Target, a LytTR family DNA-binding domain-containing protein from Pseudomonas: MDGITCTKGRGKPQQLPLSAFCYFKADSKYVVGFDDGGQEYLMGHLTTLKTLKDAHPELVATHRSYLAARPITAVEKAWGGGLFAKGDNFQIPISRRYAPAIRALARQN

Starting antibody Fv: VH: EVQLVESGGGLVQPGGSLRLSCAASGFTLSRYYMHWVRQAPGKGLEWVAATYPSDGSTTYADSVKGRFTISADTSKNTAYLQMNSLRAEDTAVYYCARALGASPLYLAYWGQGTLVTVSS VL: DIQMTQSPSSLSASVGDRVTITCRASQSIGNFLAWYQQKPGKAPKLLIYSASNLQSGVPSRFSGSRSGTDFTLTISSLQPEDFATYYCQQSYSDITFGQGTKVEIK

Co-folded model of the target and the binder:
């Protein structure tokens, strides 16, 4: 099983399993992976949300800038009215385009 | 290192206004949810407001809606709390706080607070 | 509106004691709960996030657990520096704190 190459802070590149991450966010030119506590891991500069999803089809797009890496169990308005996909340890925004598919996923989980 | 410094507290009469500032260093303000939390003397913590400066979204506790406005100036790396129509029950130490990561959930970094006293 | 009921409101304990503080949420909040420590005259300090995850730099004698809507902070062997007030906090859709638990020296 291939790990995901990432860097935490000023540290050296390392390999972490997909299970280390709750979600991924596109942030300007880079992709950032987030763990349970919101700790940030910078992906390699050639990594995109598309390349991650191609390599890991189980990842779920909720927004043009977000991929969920853990099960989504609820869809709710929060934090001033936007829709959020919620799992046990994460919440990420849902764009209108993705909402029907994510609501269906949340009912199955 | 992450630092948050509140300022702008003081003595004000009921019905008055104050603007609190939270000067941030060690991180880019626009990347994180920023919060205000207050604590009346001898009392517990009360969440007041949050903003995500990147998109300008805001959320308020019911006790302050319509009277308080949270904002940020990303060019100054500073968050603000505009407090209008102040009441005696708004007397508290006001803390600004930054979320642990890019979501609003957990308040990992706190300033030292600024005291607001509302008294006639 | 999500209410957090924290108990006890205060307790007295000796160095070395095992201390347990609980919070109950008025509805399901998943693991969206944090614990904070606050010493007099200081800002709160994050201890536990996501119900059970220890924040960096926090001693391992602190732990958090969840059973449904009941959440527990445990200090396995109380140290002199642990005399403080402790707050739980939910962040399911907004933020609500428990009313606090003051841990005092016996």
């Amino acid at each position: 099983m291939d790990g995901i190459t990432c860097t935490k802070g000023r540290g050296k590149p390392q390999q972490l399993p997909l299970s280390a991450f709750c979600y991924f966010k596109a942030d300007s030119k880079y992709v950032v992976g987030f763990d349970d506590g919101g700790q940030e891991y910078l992906m390699g500069h050639l990594t995109t949300l598309k390349t991650l999803k191609d390599a890991h089809p189980e990842l779920v797009a909720t927004h043009r800038s977000y991929l969920a890496a853990r099960p989504i169990t609820a869809v709710e308005k929060a934090w001033g009215g936007g829709l959020f996909a919620k799992g046990d340890n994460f919440q990420i925004p849902i764009s209108r385009r993705y909402a029907p598919a994510i609501r269906a996923l949340a009912r199955q989980n | 290192e992450v630092q948050l410094v509140e300022s702008g507290g003081g003595l004000v009469q009921p019905g008055g206004s104050l603007r609190l500032s939270c000067a941030a260093s060690g991180f880019t303000l626009s990347r994180y949810y920023m919060h205000w939390v207050r604590q009346a003397p001898g009392k517990g913590l009360e969440w007041v407001a949050a903003t995500y400066p990147s998109d300008g979204s805001t959320t308020y506790a019911d006790s302050v809606k319509g009277r308080f406005t949270i904002s940020a100036d990303t060019s100054k790396n500073t968050a603000y709390l505009q407090m209008n129509s102040l009441r005696a029950e708004d007397t508290a130490v006001y803390y600004c706080a930054r979320a642990l990561g890019a979501s609003p959930l957990y308040l990992a970094y706190w300033g030292q607070g600024t005291l607001v006293t509302v008294s006639s | 509106d999500i209410q957090m009921t924290q108990s006890p409101s205060s307790l007295s304990a000796s160095v070395g004691d095992r201390v347990t503080i609980t919070c109950r949420a008025s509805q399901s909040i998943g693991n969206f709960l944090a614990w904070y420590q606050q010493k007099p005259g200081k800002a709160p300090k994050l201890l536990i996030y996501s119900a059970s995850n220890l924040q960096s730099g926090v001693p391992s004698r602190f732990s958090g657990s969840r059973s449904g809507t009941d959440f527990t902070l445990t200090i396995s062997s109380l140290q002199p520096e642990d005399f403080a007030t402790y707050y739980c906090q939910q962040s399911y859709s907004d933020i609500t704190f428990g009313q606090g638990t003051k841990v005092e020296i016996k």

Binder residues carry H: (heavy) or L: (light) and are numbered sequentially along each chain; target residues have no prefix. The site spanned several strands and their loops. H:T59, H:P104, L:S91 and L:I95 surrounded W79, the heavy chain also reached K25, F34 and E40, and the light chain met the stretch from K86 to Q91. All structures and binding outcomes here were computed, and none was measured.

## Mutant 1: L:Y92N

L:Y92N was likely an improvement on the start and was carried forward. In CDR-L3, the tyrosine had packed against E76 and K86 and hydrogen-bonded to E76. Asparagine gave these up, kept the backbone bonds to K86 and Q91, and added a hydrogen bond to K86. The smaller polar residue may have let the Fv settle differently, since H:R31 now reached D27 and H:A102 bonded to Y23.

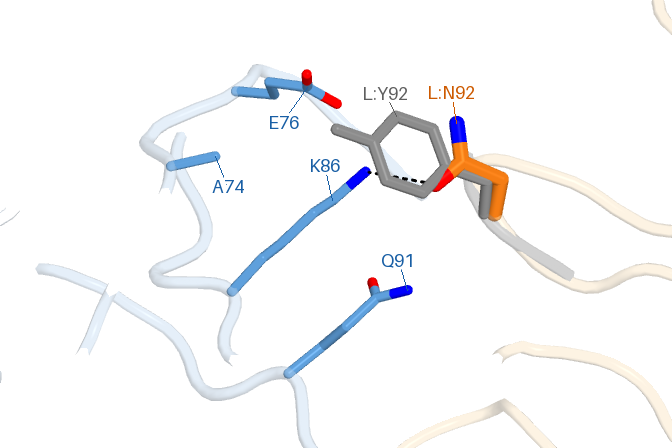
L:Y92N with E76, K86 and Q91, showing the old side chain in gray, the new in orange and target residues in blue. Here and below, any dashes link polar atoms that lie close in one sampled model; the text follows the consensus of the predictions, so the two can differ.

## Mutant 2: L:S50G

L:S50G was modeled next and appeared to leave binding about the same, so it was not kept. Both residues only grazed N89 from CDR-L2, and a new bond from H:Y106 to N89 brought no evident benefit.

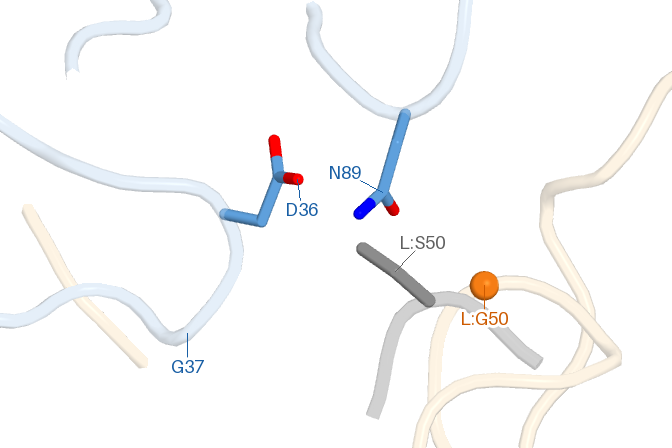
L:S50G with D36, G37 and N89.

## Mutant 3: L:D94Q

Owing to L:D94Q, the predicted complex weakened, and the edit was set aside. Either residue made only glancing contact with W79, but neighboring L:S93 lost its backbone bond to W79, suggesting a shift in CDR-L3.

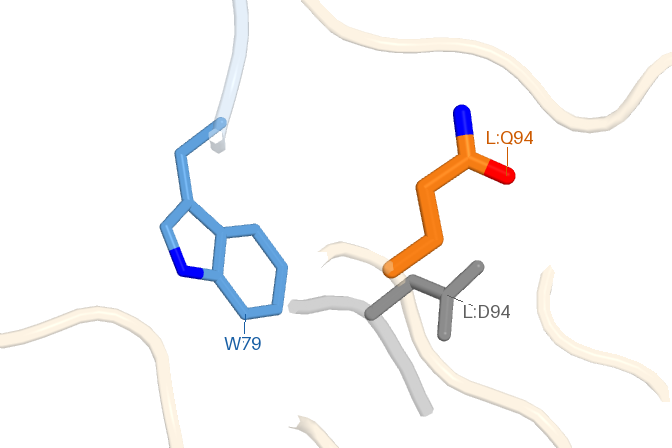
L:D94Q beside W79.

## Mutant 4: L:N53R

L:N53R was a predicted improvement and joined the best design so far. Asparagine had scarcely reached D36 from CDR-L2. The longer, positive arginine lay against D36 and N89 and formed a salt bridge with D88, a plausible match for these acidic loops. Elsewhere, H:R31 gained contacts with E40 and V32, and H:Y32 with F34, while the H:Y52 bond to K25 and L:F32 packing against F90 were lost.

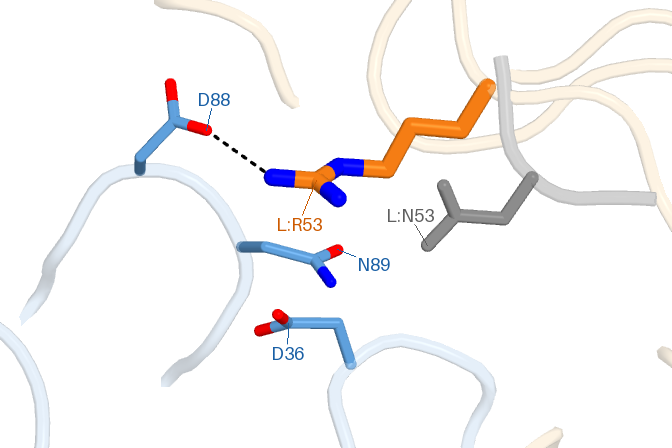
L:N53R with D36, D88 and N89.

## Mutant 5: H:S103R

Modeled in CDR-H3, H:S103R appeared to impair binding severely and was dropped. Serine had bonded to Y23 through its backbone and to the Q91 backbone through its hydroxyl. The mutant could not be placed reliably, perhaps because arginine needed too much room.

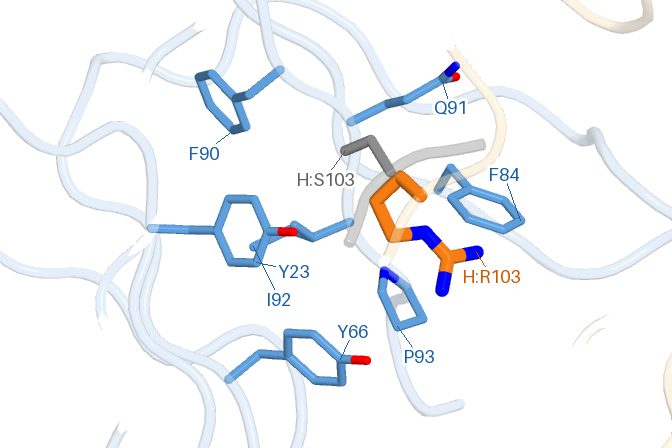
H:S103R with Y23, Y66, F84 and Q91.

## Mutant 6: L:S50I

With L:S50I, the computed complex weakened, so serine stayed. In the best design so far, it touched N89 and bonded to the D88 backbone. Isoleucine packed against D36 and N89 but had no hydroxyl for that bond. The L:R53 bridge to D88 also disappeared, possibly through crowding.

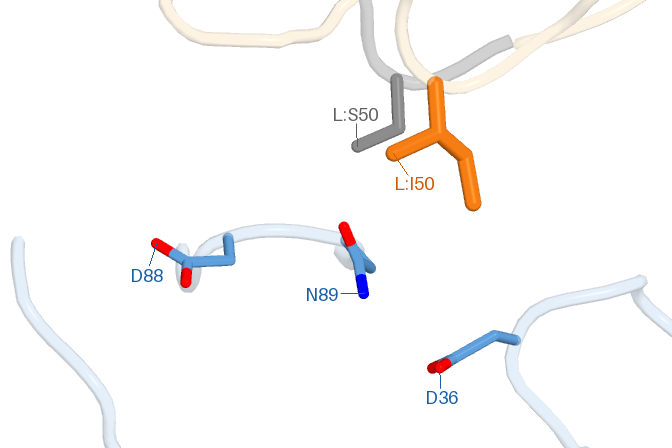
L:S50I with D36, D88 and N89.

## Mutant 7: H:R31Y

H:R31Y was likely a wash and was not adopted. In CDR-H1, tyrosine preserved packing against D27 and V32 but traded salt bridges with D27 and E40 for a hydrogen bond to D27. Positive charge therefore seemed dispensable here.

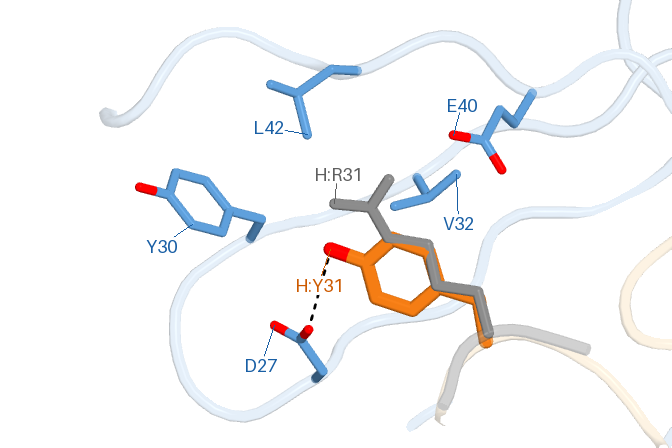
H:R31Y with D27, V32 and E40.

## Mutant 8: L:N92G and L:I95H

L:N92G and L:I95H, modeled together, appeared to impair binding greatly and were discarded. L:N92 had bonded to K86 and Q91, and L:I95 had rested against W79. No trustworthy bound arrangement emerged. A looser loop or a more polar neighbor for W79 could have been responsible.

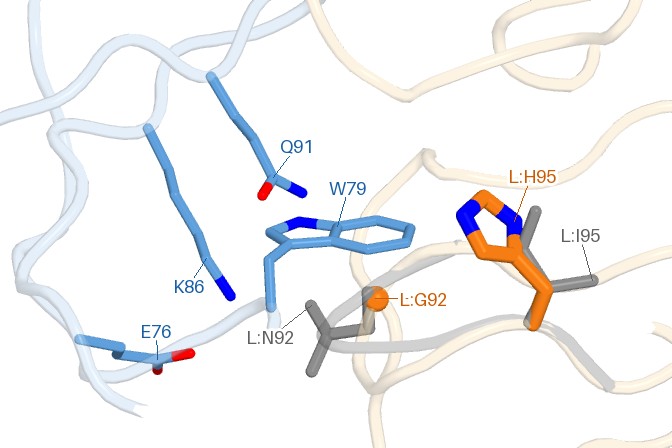
L:N92G and L:I95H laid onto the earlier design's pose, with W79, K86 and Q91.

## Mutant 9: L:S50L and L:D94N

Owing to L:S50L and L:D94N, the predicted complex weakened sharply, and neither was kept. Leucine still touched N89 but, like isoleucine, lost the bond to the D88 backbone. L:N94 remained at the fringe of W79. New interactions with K25 and D36 apparently did not offset CDR-H1 losses at V32, F34 and E40.

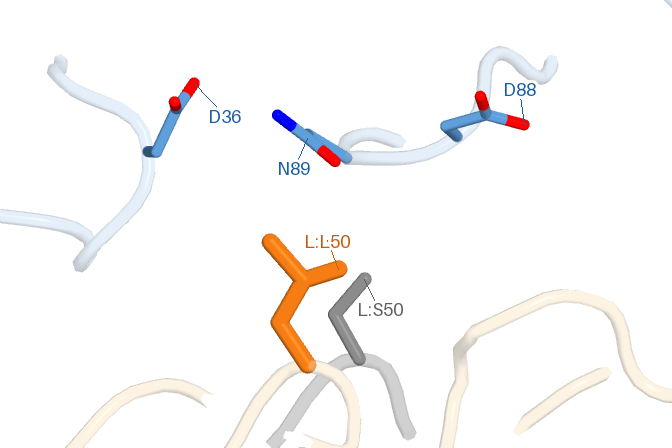
L:S50L with D36, D88 and N89.

## Mutant 10: H:Y32V and H:P104V

H:Y32V with H:P104V was likely a major setback and was left behind. H:V104 still lay against W79, but H:V32 replaced neither the tyrosine's packing against F34 nor its bond to E40. H:R31 also let go of V32 and E40. This suggested a cost in CDR-H1, although neither edit was tested alone.

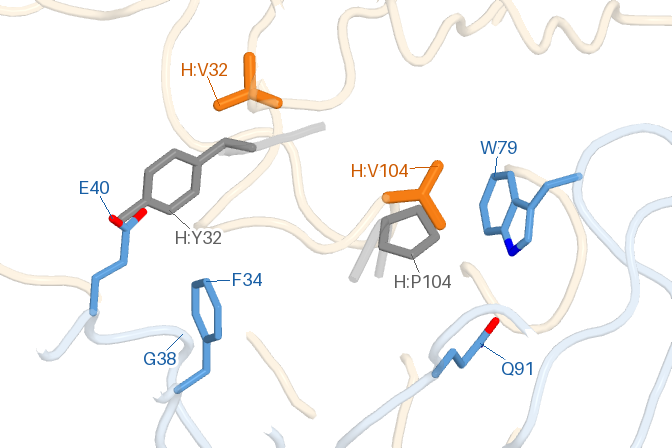
H:Y32V and H:P104V with F34, E40 and W79.

## Mutant 11: H:Y52W and H:A102K

In the model, H:Y52W with H:A102K appeared to damage binding badly, and both were dropped. H:Y52 had touched K25 and bonded to Y66, while H:A102 had fitted against Y23 and F34. The mutant's placement was uncertain. Added bulk at either position, or another positive charge near K25, may have interfered.

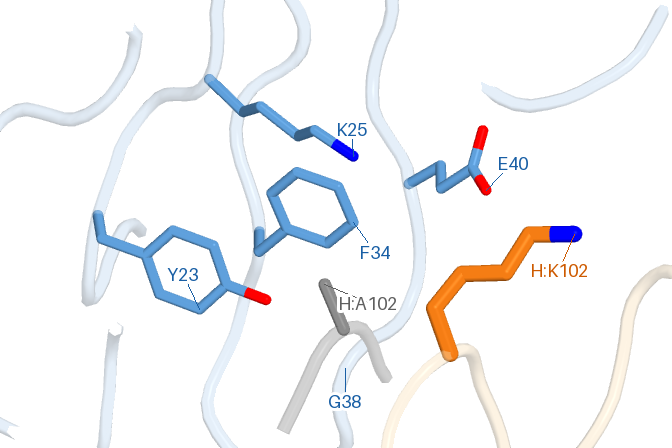
H:A102K with Y23, K25 and F34.

## Mutant 12: L:N31R and L:I95Y

With L:N31R and L:I95Y, the computed complex became much weaker, and neither was retained. L:N31 had bonded to D88 from CDR-L1, and L:I95 had packed against W79. No dependable new contacts could be read. This second loss involving L:I95 hinted that isoleucine mattered, but each came with another edit.

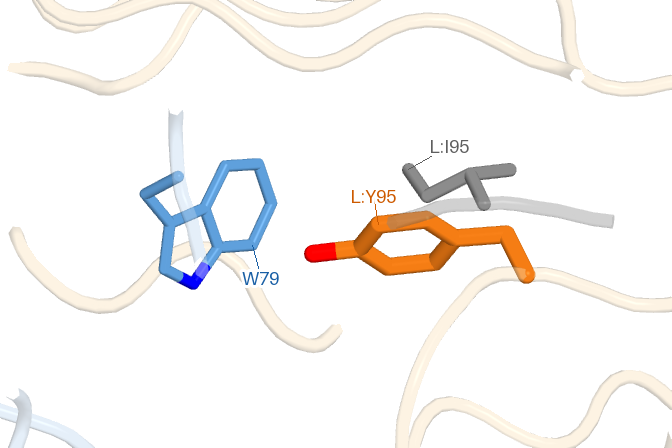
L:I95Y beside W79.

## Mutant 13: L:N92Y and L:D94W

L:N92Y with L:D94W was likely a large setback and was rejected. Restoring tyrosine removed the asparagine that bonded to K86, while tryptophan put bulk where aspartate had only skimmed W79. No reliable complex formed, so crowding in CDR-L3 remained a guess.

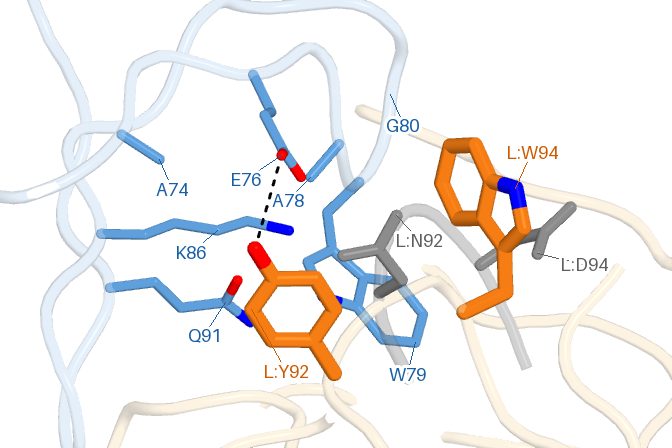
L:N92Y and L:D94W with E76, W79, K86 and Q91.

## Mutant 14: H:S30A and L:S91L

Modeling H:S30A with L:S91L indicated impaired binding, so both serines stayed. Alanine lost a faint contact with D27. Leucine kept serine's contacts with W79 and Q91, but CDR-H3 rearranged: H:S103 lost its bonds to Y23 and Q91 as its neighbors gained contacts with K25, Y66 and F84.

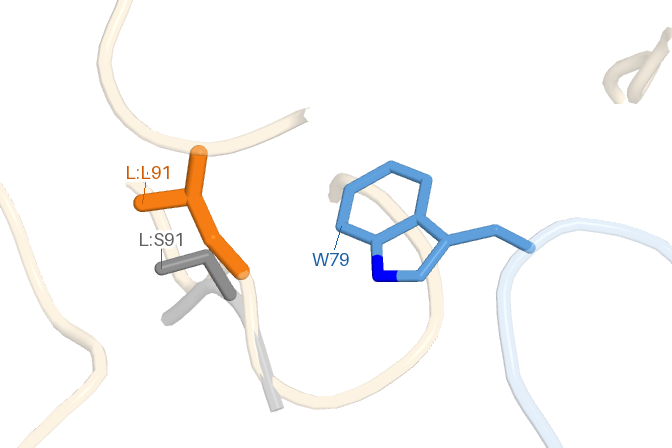
L:S91L beside W79.

## Mutant 15: L:S91L

Owing to L:S91L alone, the predicted complex also weakened, and the edit was dropped. Its own contacts again survived while the same H:S103 bonds broke. Leucine was thus enough to cause a loss, probably by displacing CDR-H3.

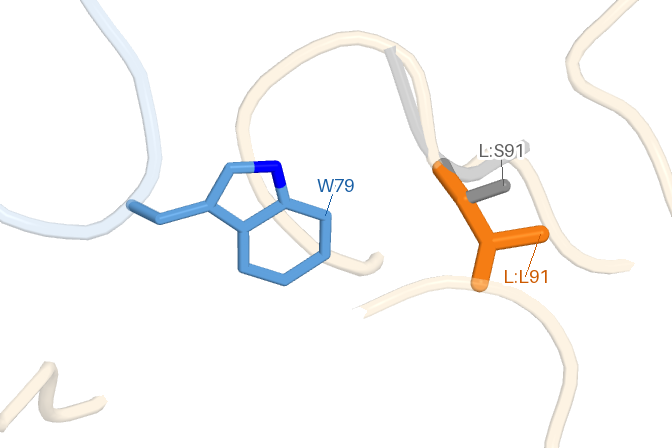
The single edit L:S91L with W79.

## Mutant 16: H:Y52D and L:D94Q

H:Y52D with L:D94Q was predicted to be a large improvement, and both were carried forward. In CDR-H2, aspartate replaced packing against K25 with a salt bridge and kept a hydrogen bond to Y66. The H:S30 backbone also bonded to K25, while L:Q94 hardly met W79. Charge pairing seemed the likelier cause, since L:D94Q alone had hurt an earlier design, but H:Y52D was never isolated.

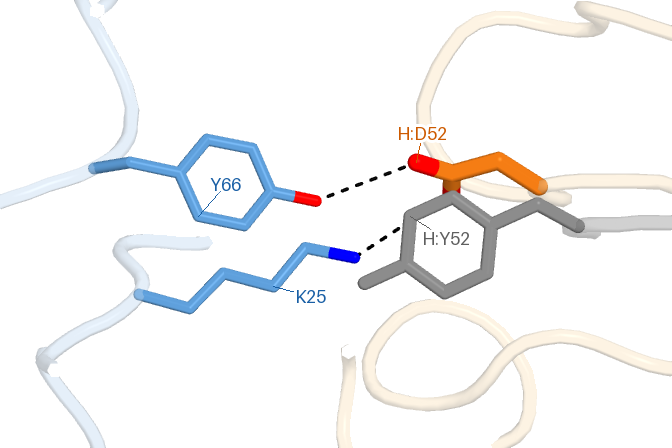
H:Y52D with K25 and Y66.

## Mutant 17: H:P104E

H:P104E, as modeled, appeared to impair binding severely and was not kept. Proline had packed against W79, and the mutant found no convincing placement. Glutamate may have loosened CDR-H3 while pushing a charge against an aromatic surface.

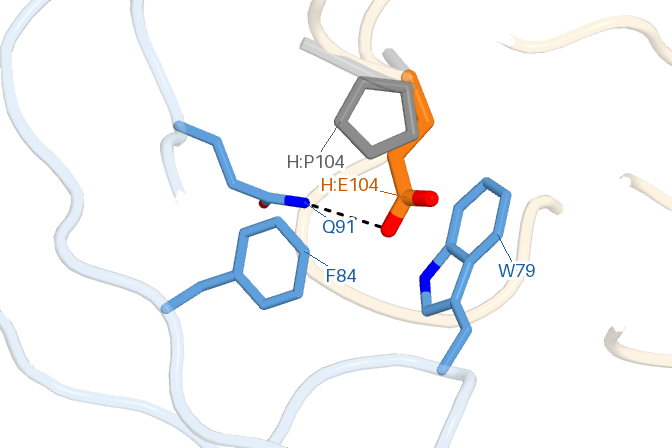
H:P104E with W79, F84 and Q91.

## The resulting design

Best design overall: VH: EVQLVESGGGLVQPGGSLRLSCAASGFTLSRYYMHWVRQAPGKGLEWVAATDPSDGSTTYADSVKGRFTISADTSKNTAYLQMNSLRAEDTAVYYCARALGASPLYLAYWGQGTLVTVSS VL: DIQMTQSPSSLSASVGDRVTITCRASQSIGNFLAWYQQKPGKAPKLLIYSASRLQSGVPSRFSGSRSGTDFTLTISSLQPEDFATYYCQQSNSQITFGQGTKVEIK

It carried H:Y52D, L:N53R, L:Y92N and L:D94Q, and was predicted to bind far better than the start, with a confidently modeled interface.

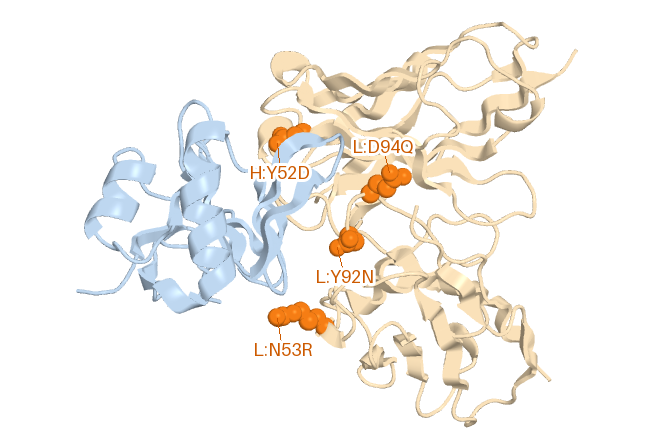
The whole final complex, with the target pale blue, the binder pale orange and side chains that differ from the start as orange spheres.

## What the predictions favored

The predictions favored polar partners around a packed W79: aspartate at H:52 for K25 and Y66, arginine at L:53 for D88, and asparagine at L:92 for K86. W79 stayed enclosed by H:H35, H:T59, H:P104, L:S91 and L:I95, with L:S93 bonding to its backbone. H:Y32 supplied a ring for F34 and a hydroxyl for E40, while H:31 accepted arginine or tyrosine. L:Q94 showed no benefit of its own.

They disfavored bulky replacements for the serines at H:103, L:50 and L:91, and glutamate at H:104. Shrinking H:Y32, enlarging H:Y52 or H:A102, and replacing L:I95 also looked risky, though only paired edits tested them. Preserving a residue's own contacts was not enough when its neighbors lost their hydrogen bonds to the target.